Changing a minibinder against a SnoaL-like domain protein

The target is a SnoaL-like domain protein from Mycolicibacterium.

Target sequence: MTTAEQARALIGSFAEALNRRDASALASLFTEDADFVDFRGHWLRGRPAIRDGHIRAFDGLLAAGTTTWRDVTVDDLGHGLLVCHGLWTIAAHEHPDGSHVPERQGVITFLIESTADGLRIRAGQNTEQT

Starting binder sequence: MSEERVEEILEKVKEYFAPLFDGPLAKSVAEVKIKKAREEGKLKSLEDLEEILLEAAKTVYKYWGEDFTEEDKEKFRKFLREVMA

The two are predicted to dock like this:
Amino acid sequence: MTTAEQARALIGSFAEALNRRDASALASLFTEDADFVDFRGHWLRGRPAIRDGHIRAFDGLLAAGTTTWRDVTVDDLGHGLLVCHGLWTIAAHEHPDGSHVPERQGVITFLIESTADGLRIRAGQNTEQT
Amino acid sequence: MSEERVEEILEKVKEYFAPLFDGPLAKSVAEVKIKKAREEGKLKSLEDLEEILLEAAKTVYKYWGEDFTEEDKEKFRKFLREVMA
Repeated sequence: MTTAEQARALIGSFAEALNRRDASALASLFTEDADFVDFRGHWLRGRPAIRDGHIRAFDGLLAAGTTTWRDVTVDDLGHGLLVCHGLWTIAAHEHPDGSHVPERQGVITFLIESTADGLRIRAGQNTEQT
Repeated sequence: MSEERVEEILEKVKEYFAPLFDGPLAKSVAEVKIKKAREEGKLKSLEDLEEILLEAAKTVYKYWGEDFTEEDKEKFRKFLREVMA
């Protein structure tokens, strides 16, 4: 399995964890000291904050819906680093409280690094498209 | 109060939240709260509607991971009173 194929699999696992509302699984895809900036600009610093931030999101806007990738790009920079972009869509759906969530789209930039335990996300930045 | 009046107020709520978060979602959250309040016999006045819409705003802020501060609440209450006048 090439490094690029491994990076695509990791990005696939990110959406799968979101779709299961599994914050622990999601956080495990990150390095311990990773950074994630969510679509509202909240800066989640470190794996515990990334987990806890997503627990809150799964109790809010992300309580339902299915994230899919329209496209995933992988740019292998060498030296165990990759820059990737995932273009996500969440189709319109009903929130558990009965409210209607319209279709949403955006882009996540991923900085991925090779570690002793495989590829992990070192940093992520999510931008929602209007 | 008439359903037409409530809908007029909801369109204003949608407009209020459009630049802050998502207008259509905010309107839908408000509709859900209003429906529940009607089923429970808790919507009898404009004052009731104001409190229901404040709770809806709190829910909208929560969905975006934001605090609904006392300043936010006072700003939205002022807006609602102008719309309801």

All structures here are computed, and every effect on binding is a prediction drawn from those models rather than a measurement.

Candidate 1. Will the target be bound less tightly after A26G+V32S in the starting binder?

Prediction: No, more tightly, and this becomes the current lead. In the binder's second helix, V32 rests against target G98 and S99. S32 keeps the S99 contact and adds a hydrogen bond to the backbone of target H100, which plausibly suits a small hydroxyl side chain. Position 26 has no steady target contact either way, but neither change is tested alone. Elsewhere, binder L25 gains target L61, binder S28 shifts its packing from target S99 and H100 to P102, binder Y63 leaves target G60, and binder D22 comes near target E128.

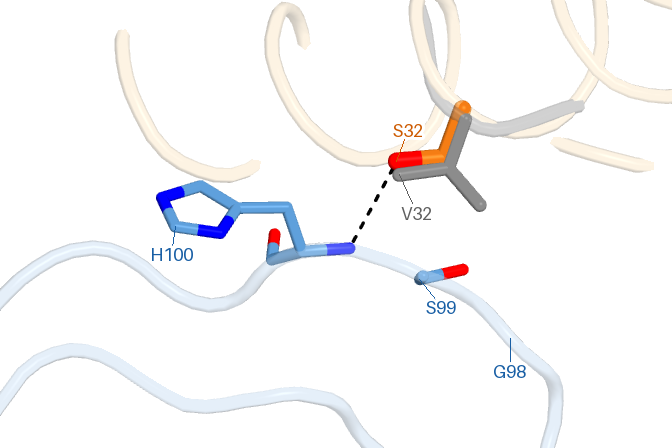
V32S beside target G98, S99 and H100, with the earlier binder overlaid on the candidate; the old side chain is gray, the new one orange and target residues blue. In every panel, a dashed line is a polar contact in that particular model; the discussion ignores those that don't recur across predictions.

Candidate 2. After F21H+V29F, does the current lead bind more or less avidly?

Prediction: Far less avidly, with no reliable placement on the target. In the current lead, binder F21 lies against target R40 and binder V29 against target S99. Histidine offers less nonpolar surface and phenylalanine demands more room, so either change could be responsible.

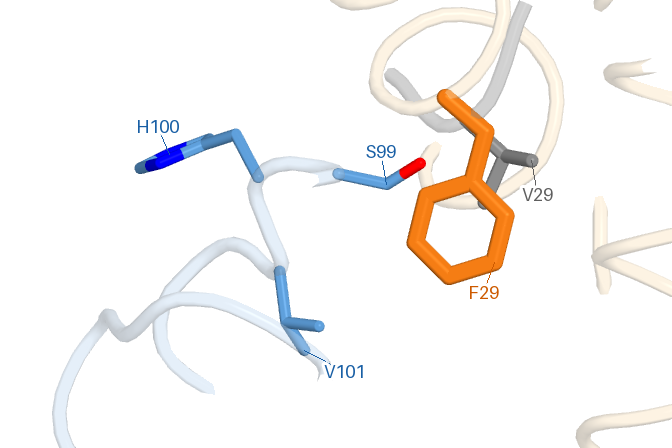
V29F with target S99, H100 and V101.

Candidate 3. Is T59K+E66L expected to enhance or reduce affinity?

Prediction: Reduce it, greatly. Binder T59, in the third helix, grazes target D97 and S99, while binder E66, in a loop, forms a salt bridge with target R40. Leucine cannot make that bridge, and lysine may be too long for its site, but the modelled complex is too uncertain to show which matters.

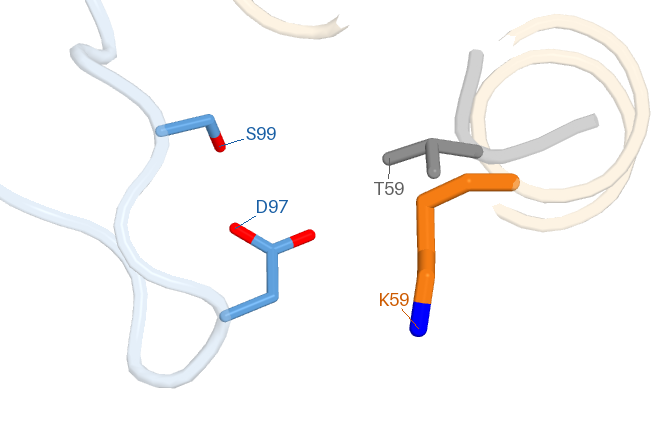
T59K with target D97 and S99.

Candidate 4. Does W64Y cost us anything in binding?

Prediction: No, binding roughly holds, and the current lead keeps W64. Both rings sit against target F39 and R40, suggesting that tyrosine supplies enough aromatic surface in this setting. Binder V29 loses target S99 and binder Y63 loses its backbone hydrogen bond with target L61, perhaps offset by binder D22 moving away from the like charge of target E128.

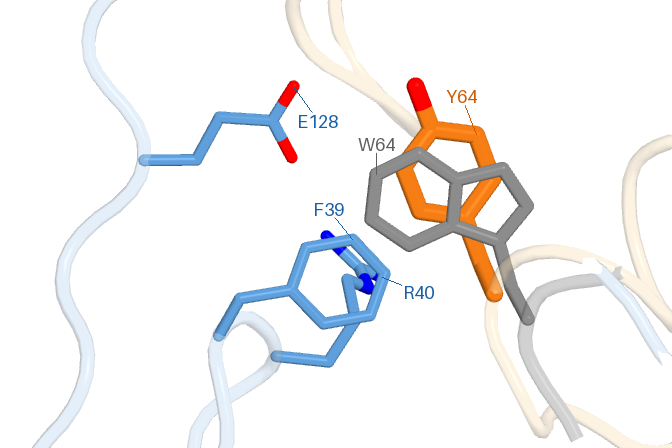
W64Y with target F39, R40 and E128.

Candidate 5. Will the target be held less tightly after S28Q?

Prediction: Yes, much less tightly. Binder S28, in the second helix, hydrogen-bonds to the backbone of target H100 and touches target P102. With glutamine, no dependable complex emerges. Both side chains can form hydrogen bonds, so the likely difficulty is length, with the helix lying so near the target backbone.

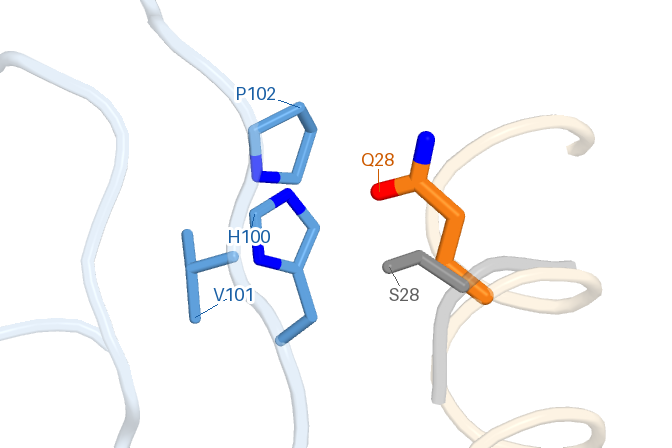
S28Q with target H100, V101 and P102.

Candidate 6. After V29Q, is the target bound more or less avidly?

Prediction: Less avidly, it seems. Binder V29 sits against target S99, whereas Q29 hydrogen-bonds to it and to the backbone of target H100. Binder E66 also gains packing against target H42. However, binder L25 loses target V101 and binder S32 loses target S99. The added hydrogen bonds apparently do not repay the disturbed packing.

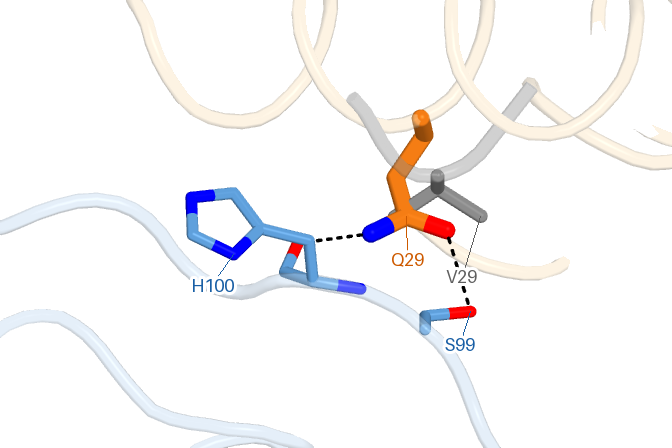
V29Q with target S99 and H100.

Candidate 7. Is D22N expected to be affinity-enhancing or affinity-reducing?

Prediction: Enhancing, and D22N joins A26G+V32S in the current lead. Binder D22, in a loop, places a negative charge near target E128. Asparagine has nearly the same shape, but is neutral and hydrogen-bonds to E128. Trading repulsion for attraction probably explains the gain, which comes even though binder Y63 loses its backbone hydrogen bond with target L61.

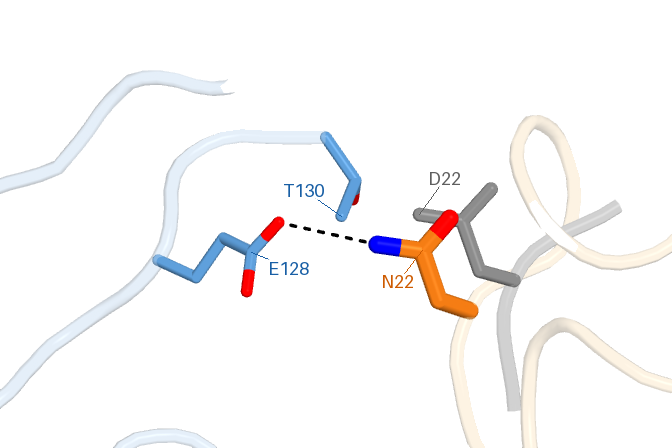
D22N with target E128 and T130.

Candidate 8. With binder N22 in place, does W64Y cost us any binding?

Prediction: Yes, some binding is lost. Binder W64 now lies against target F39, R40 and L61, and its backbone hydrogen-bonds to target H42. Y64 keeps the packing but lacks that bond. There is also no longer a repulsion at binder position 22 to relieve, which may help explain why a once neutral change is now costly.

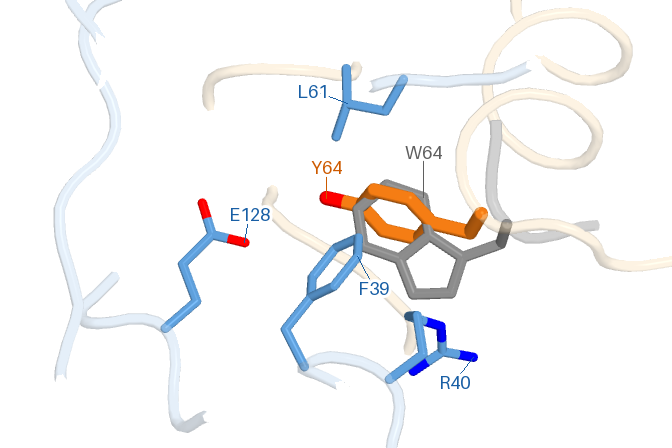
W64Y with target F39, R40, L61 and E128.

Candidate 9. Will the target be bound less tightly after K12L+S32R?

Prediction: Yes, far less tightly, and the binder's position becomes uncertain. Binder K12, in the first helix, makes no lasting target contact, while binder S32 fits against target S99 and bonds to the H100 backbone. Crowding by the long arginine is a reasonable guess, though K12L may contribute.

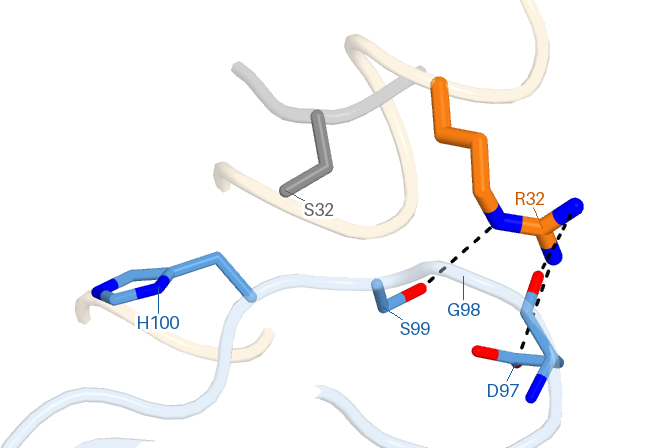
S32R with target D97, G98, S99 and H100.

Candidate 10. After L25E, does the binder attach more or less avidly?

Prediction: Much less avidly. Binder L25 nestles against target L61 and V101, and E25 retains only L61. A carboxylate probably suits these nonpolar neighbours poorly. Binder N22 and S32 also lose their hydrogen bonds to the target, and binder S28 leaves target P102. New contacts, including a salt bridge from binder D67 to target R56, do not compensate.

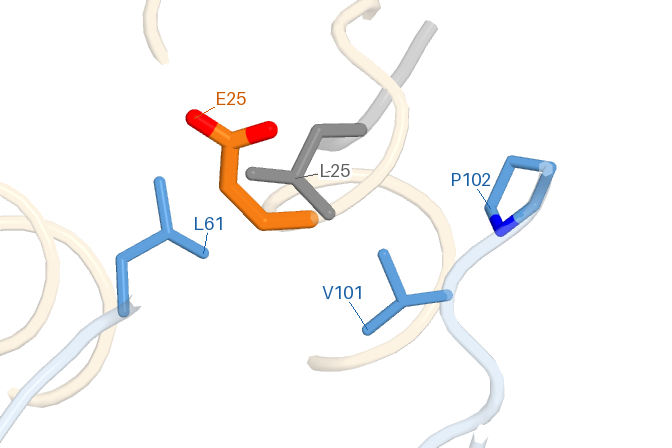
L25E with target L61, V101 and P102.

Candidate 11. Should we expect S32A+Y63F to raise or lower affinity?

Prediction: Lower it sharply, leaving no trustworthy bound arrangement. Each change removes a hydroxyl. Binder S32 hydrogen-bonds to the backbone of target H100, and binder Y63 bonds to target D97 while resting against it, L61 and H95. Losing these polar links is the likely cause, but their shares cannot be separated.

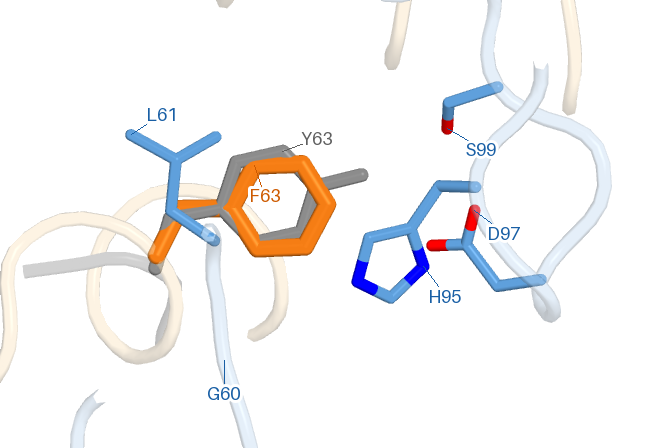
Y63F with target G60, L61, H95, D97 and S99.

Candidate 12. Does K33Y cost us anything in binding?

Prediction: Yes, a great deal, and the binder finds no convincing position. Binder K33, in the second helix, only brushes target S99. The change swaps a flexible, charged side chain for a bulky ring, but so slight a contact does not explain so large an effect.

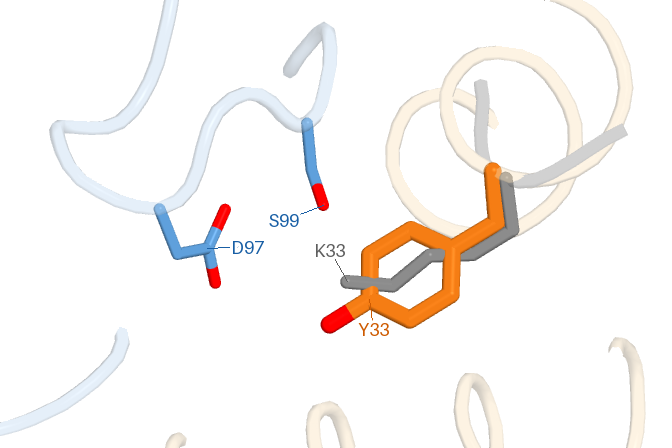
K33Y with target D97 and S99, the candidate overlaid on the earlier design's pose.

Candidate 13. Will the target be held less tightly after L25S+W64L?

Prediction: Yes, far less tightly. Binder S25 loses the leucine's contacts with target L61 and V101. Binder L64 keeps target R40 but gives up F39, L61 and the hydrogen bond to H42. Binder N22 also stops bonding to target E128. Both changes shed nonpolar surface, which probably outweighs a new salt bridge between binder K62 and target D59.

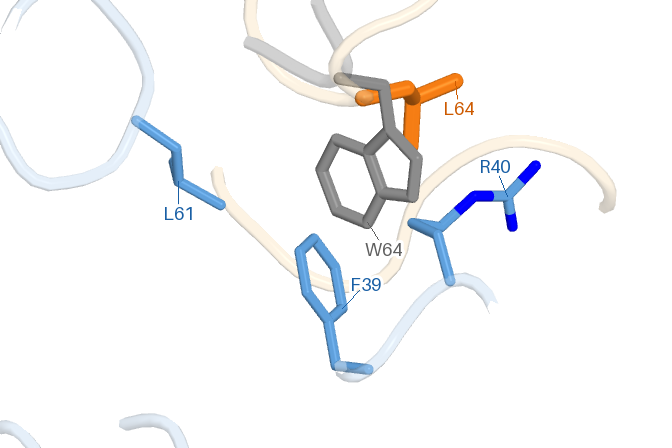
W64L with target F39, R40 and L61.

Candidate 14. After K33Y+E66D, is binding more or less avid?

Prediction: Less avid, it seems, and the binder sits differently. Where binder K33 skims target S99, Y33 meets target H79 and L81 and hydrogen-bonds to the L77 backbone. Binder E66 bonds to target H42, but the shorter D66 has no steady partner. The tyrosine's contacts belong to another arrangement, so they are not additions to the existing interface.

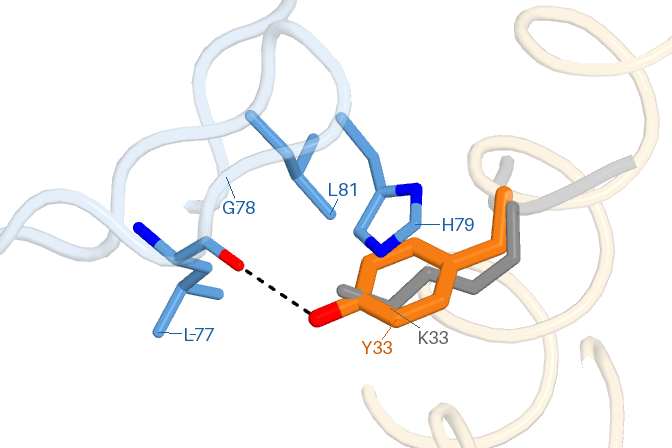
K33Y with target L77, G78, H79 and L81, the earlier binder overlaid on the candidate.

Candidate 15. Is N22L expected to enhance or reduce affinity?

Prediction: Reduce it, by a wide margin. The hydrogen bond from binder N22 to target E128 disappears, and leucine finds no lasting contact instead. Taken with D22N, this suggests that removing the negative charge is not enough: the position also benefits from a hydrogen-bond donor.

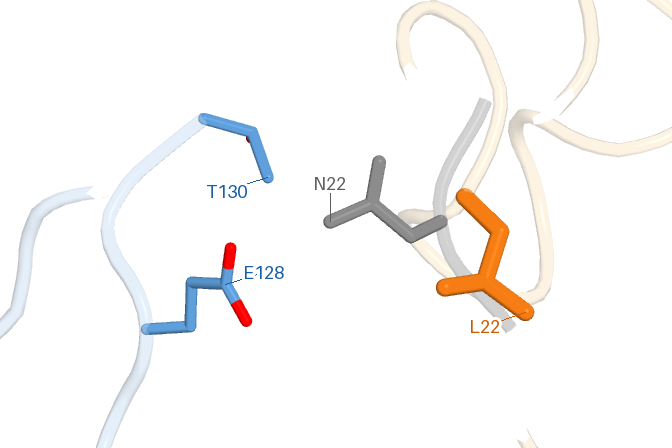
N22L with target E128 and T130.

Candidate 16. Does L25I carry any cost in binding?

Prediction: Yes, a large one. The binder adopts a different orientation, with I25 against target T109, A123 and G124 instead of L61 and V101. Isoleucine matches leucine in size and is similarly nonpolar, but it branches nearer the backbone, so shape may be what matters.

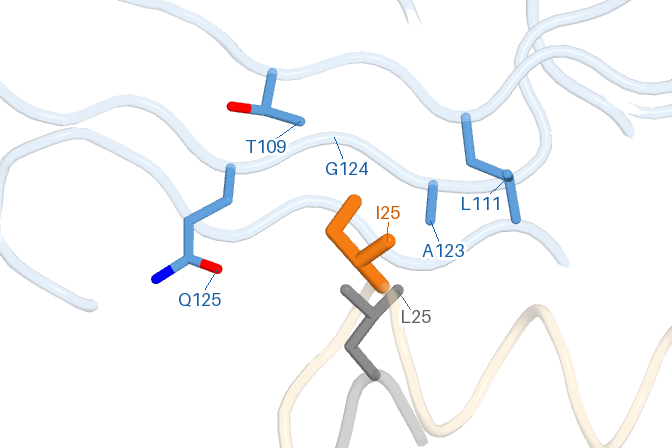
L25I with target T109, L111, A123, G124 and Q125, the earlier binder overlaid on the candidate.

Candidate 17. Will the target be bound less tightly after Y63L?

Prediction: Yes, much less tightly. Binder Y63 lies against target L61 and H95 and hydrogen-bonds to D97. With leucine the complex rearranges, and binder L63 touches target V83. Lacking both ring and hydroxyl, leucine presumably cannot anchor the third helix as tyrosine does.

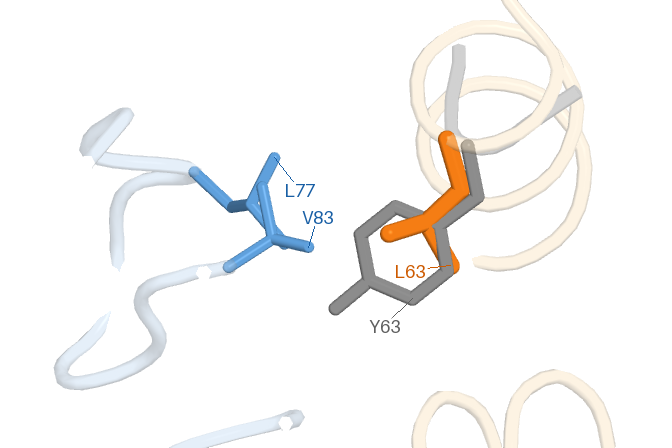
Y63L with target L77 and V83, the earlier binder overlaid on the candidate.

Candidate 18. After L25F, does the binder hold the target more or less avidly?

Prediction: Far less avidly, with no well-defined complex. Phenylalanine is nonpolar, but its broad ring may not fit where binder L25 meets target L61 and V101. As with isoleucine, hydrophobicity alone appears insufficient.

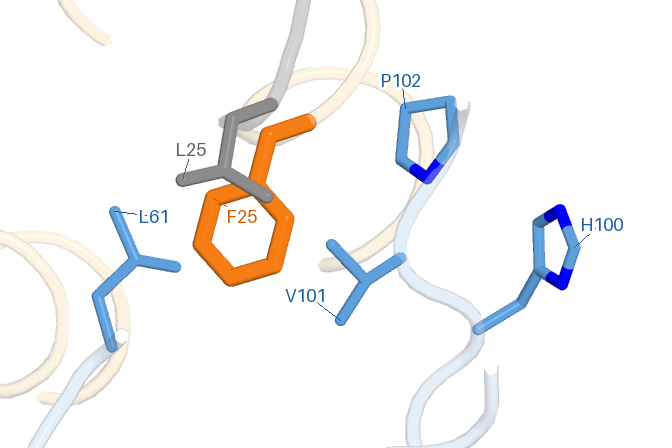
L25F with target L61, H100, V101 and P102.

Candidate 19. Is I34A expected to be affinity-enhancing or affinity-reducing?

Prediction: Enhancing, and the current lead takes on the change. Neither isoleucine nor alanine at this position in the binder's second helix touches the target steadily, so the contacts do not explain the gain. Alanine favors helices, and an indirect effect on the binder's fold is possible.

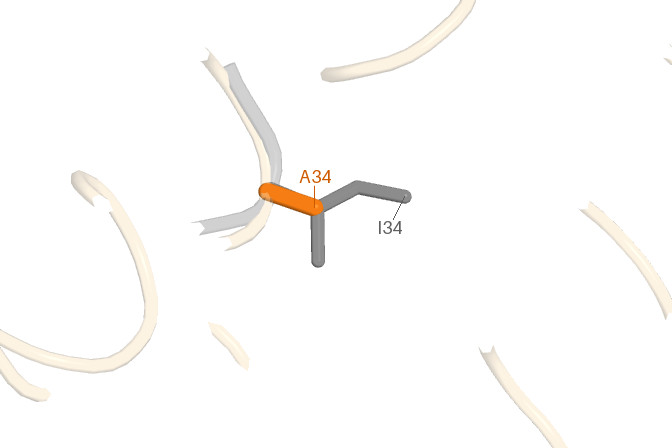
I34A, with no target residue near enough to be drawn.

The best design overall is candidate 19, which carries D22N+A26G+V32S+I34A. It is predicted to bind far better than the starting binder, and its interface is modelled with confidence.

Final binder sequence: MSEERVEEILEKVKEYFAPLFNGPLGKSVAESKAKKAREEGKLKSLEDLEEILLEAAKTVYKYWGEDFTEEDKEKFRKFLREVMA

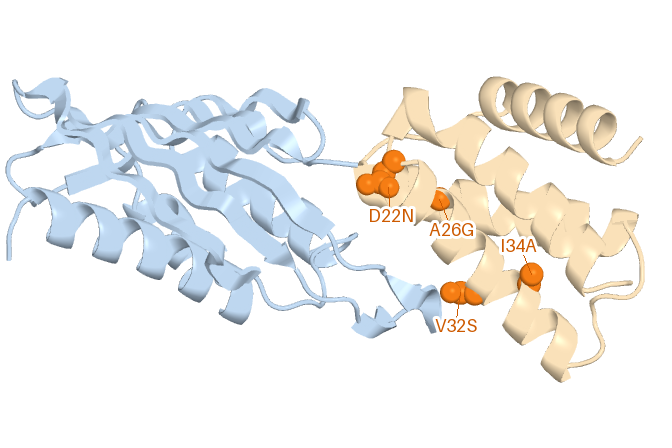
The whole final complex, with the target pale blue, the binder pale orange and side chains that differ from the start as orange spheres.

The predictions favor a binder with closely fitted packing at positions 25, 63 and 64. Leucine at 25 meets target L61 and V101, and charged, aromatic or differently branched replacements all fare much worse. Tyrosine at 63 offers a ring to target G60, L61 and H95 and a hydrogen bond to D97. Tryptophan at 64 covers target F39, R40 and L61 while its backbone bonds to H42, and tyrosine there is at best about equal.

Along target S99 to P102, the models prefer small binder side chains: serines at 28 and 32 to bond with the backbone of target H100, and valine at 29 against target S99. Opposite target E128, they favor a neutral hydrogen-bond donor, asparagine, at binder position 22. Away from the interface, binder A34 helps, while binder G26 is retained without a separate test. The predictions argue against long or bulky side chains on the contacting face of the second helix, tyrosine at binder position 33, an acidic or nonpolar residue facing target E128, and new polar contacts won at the expense of existing packing.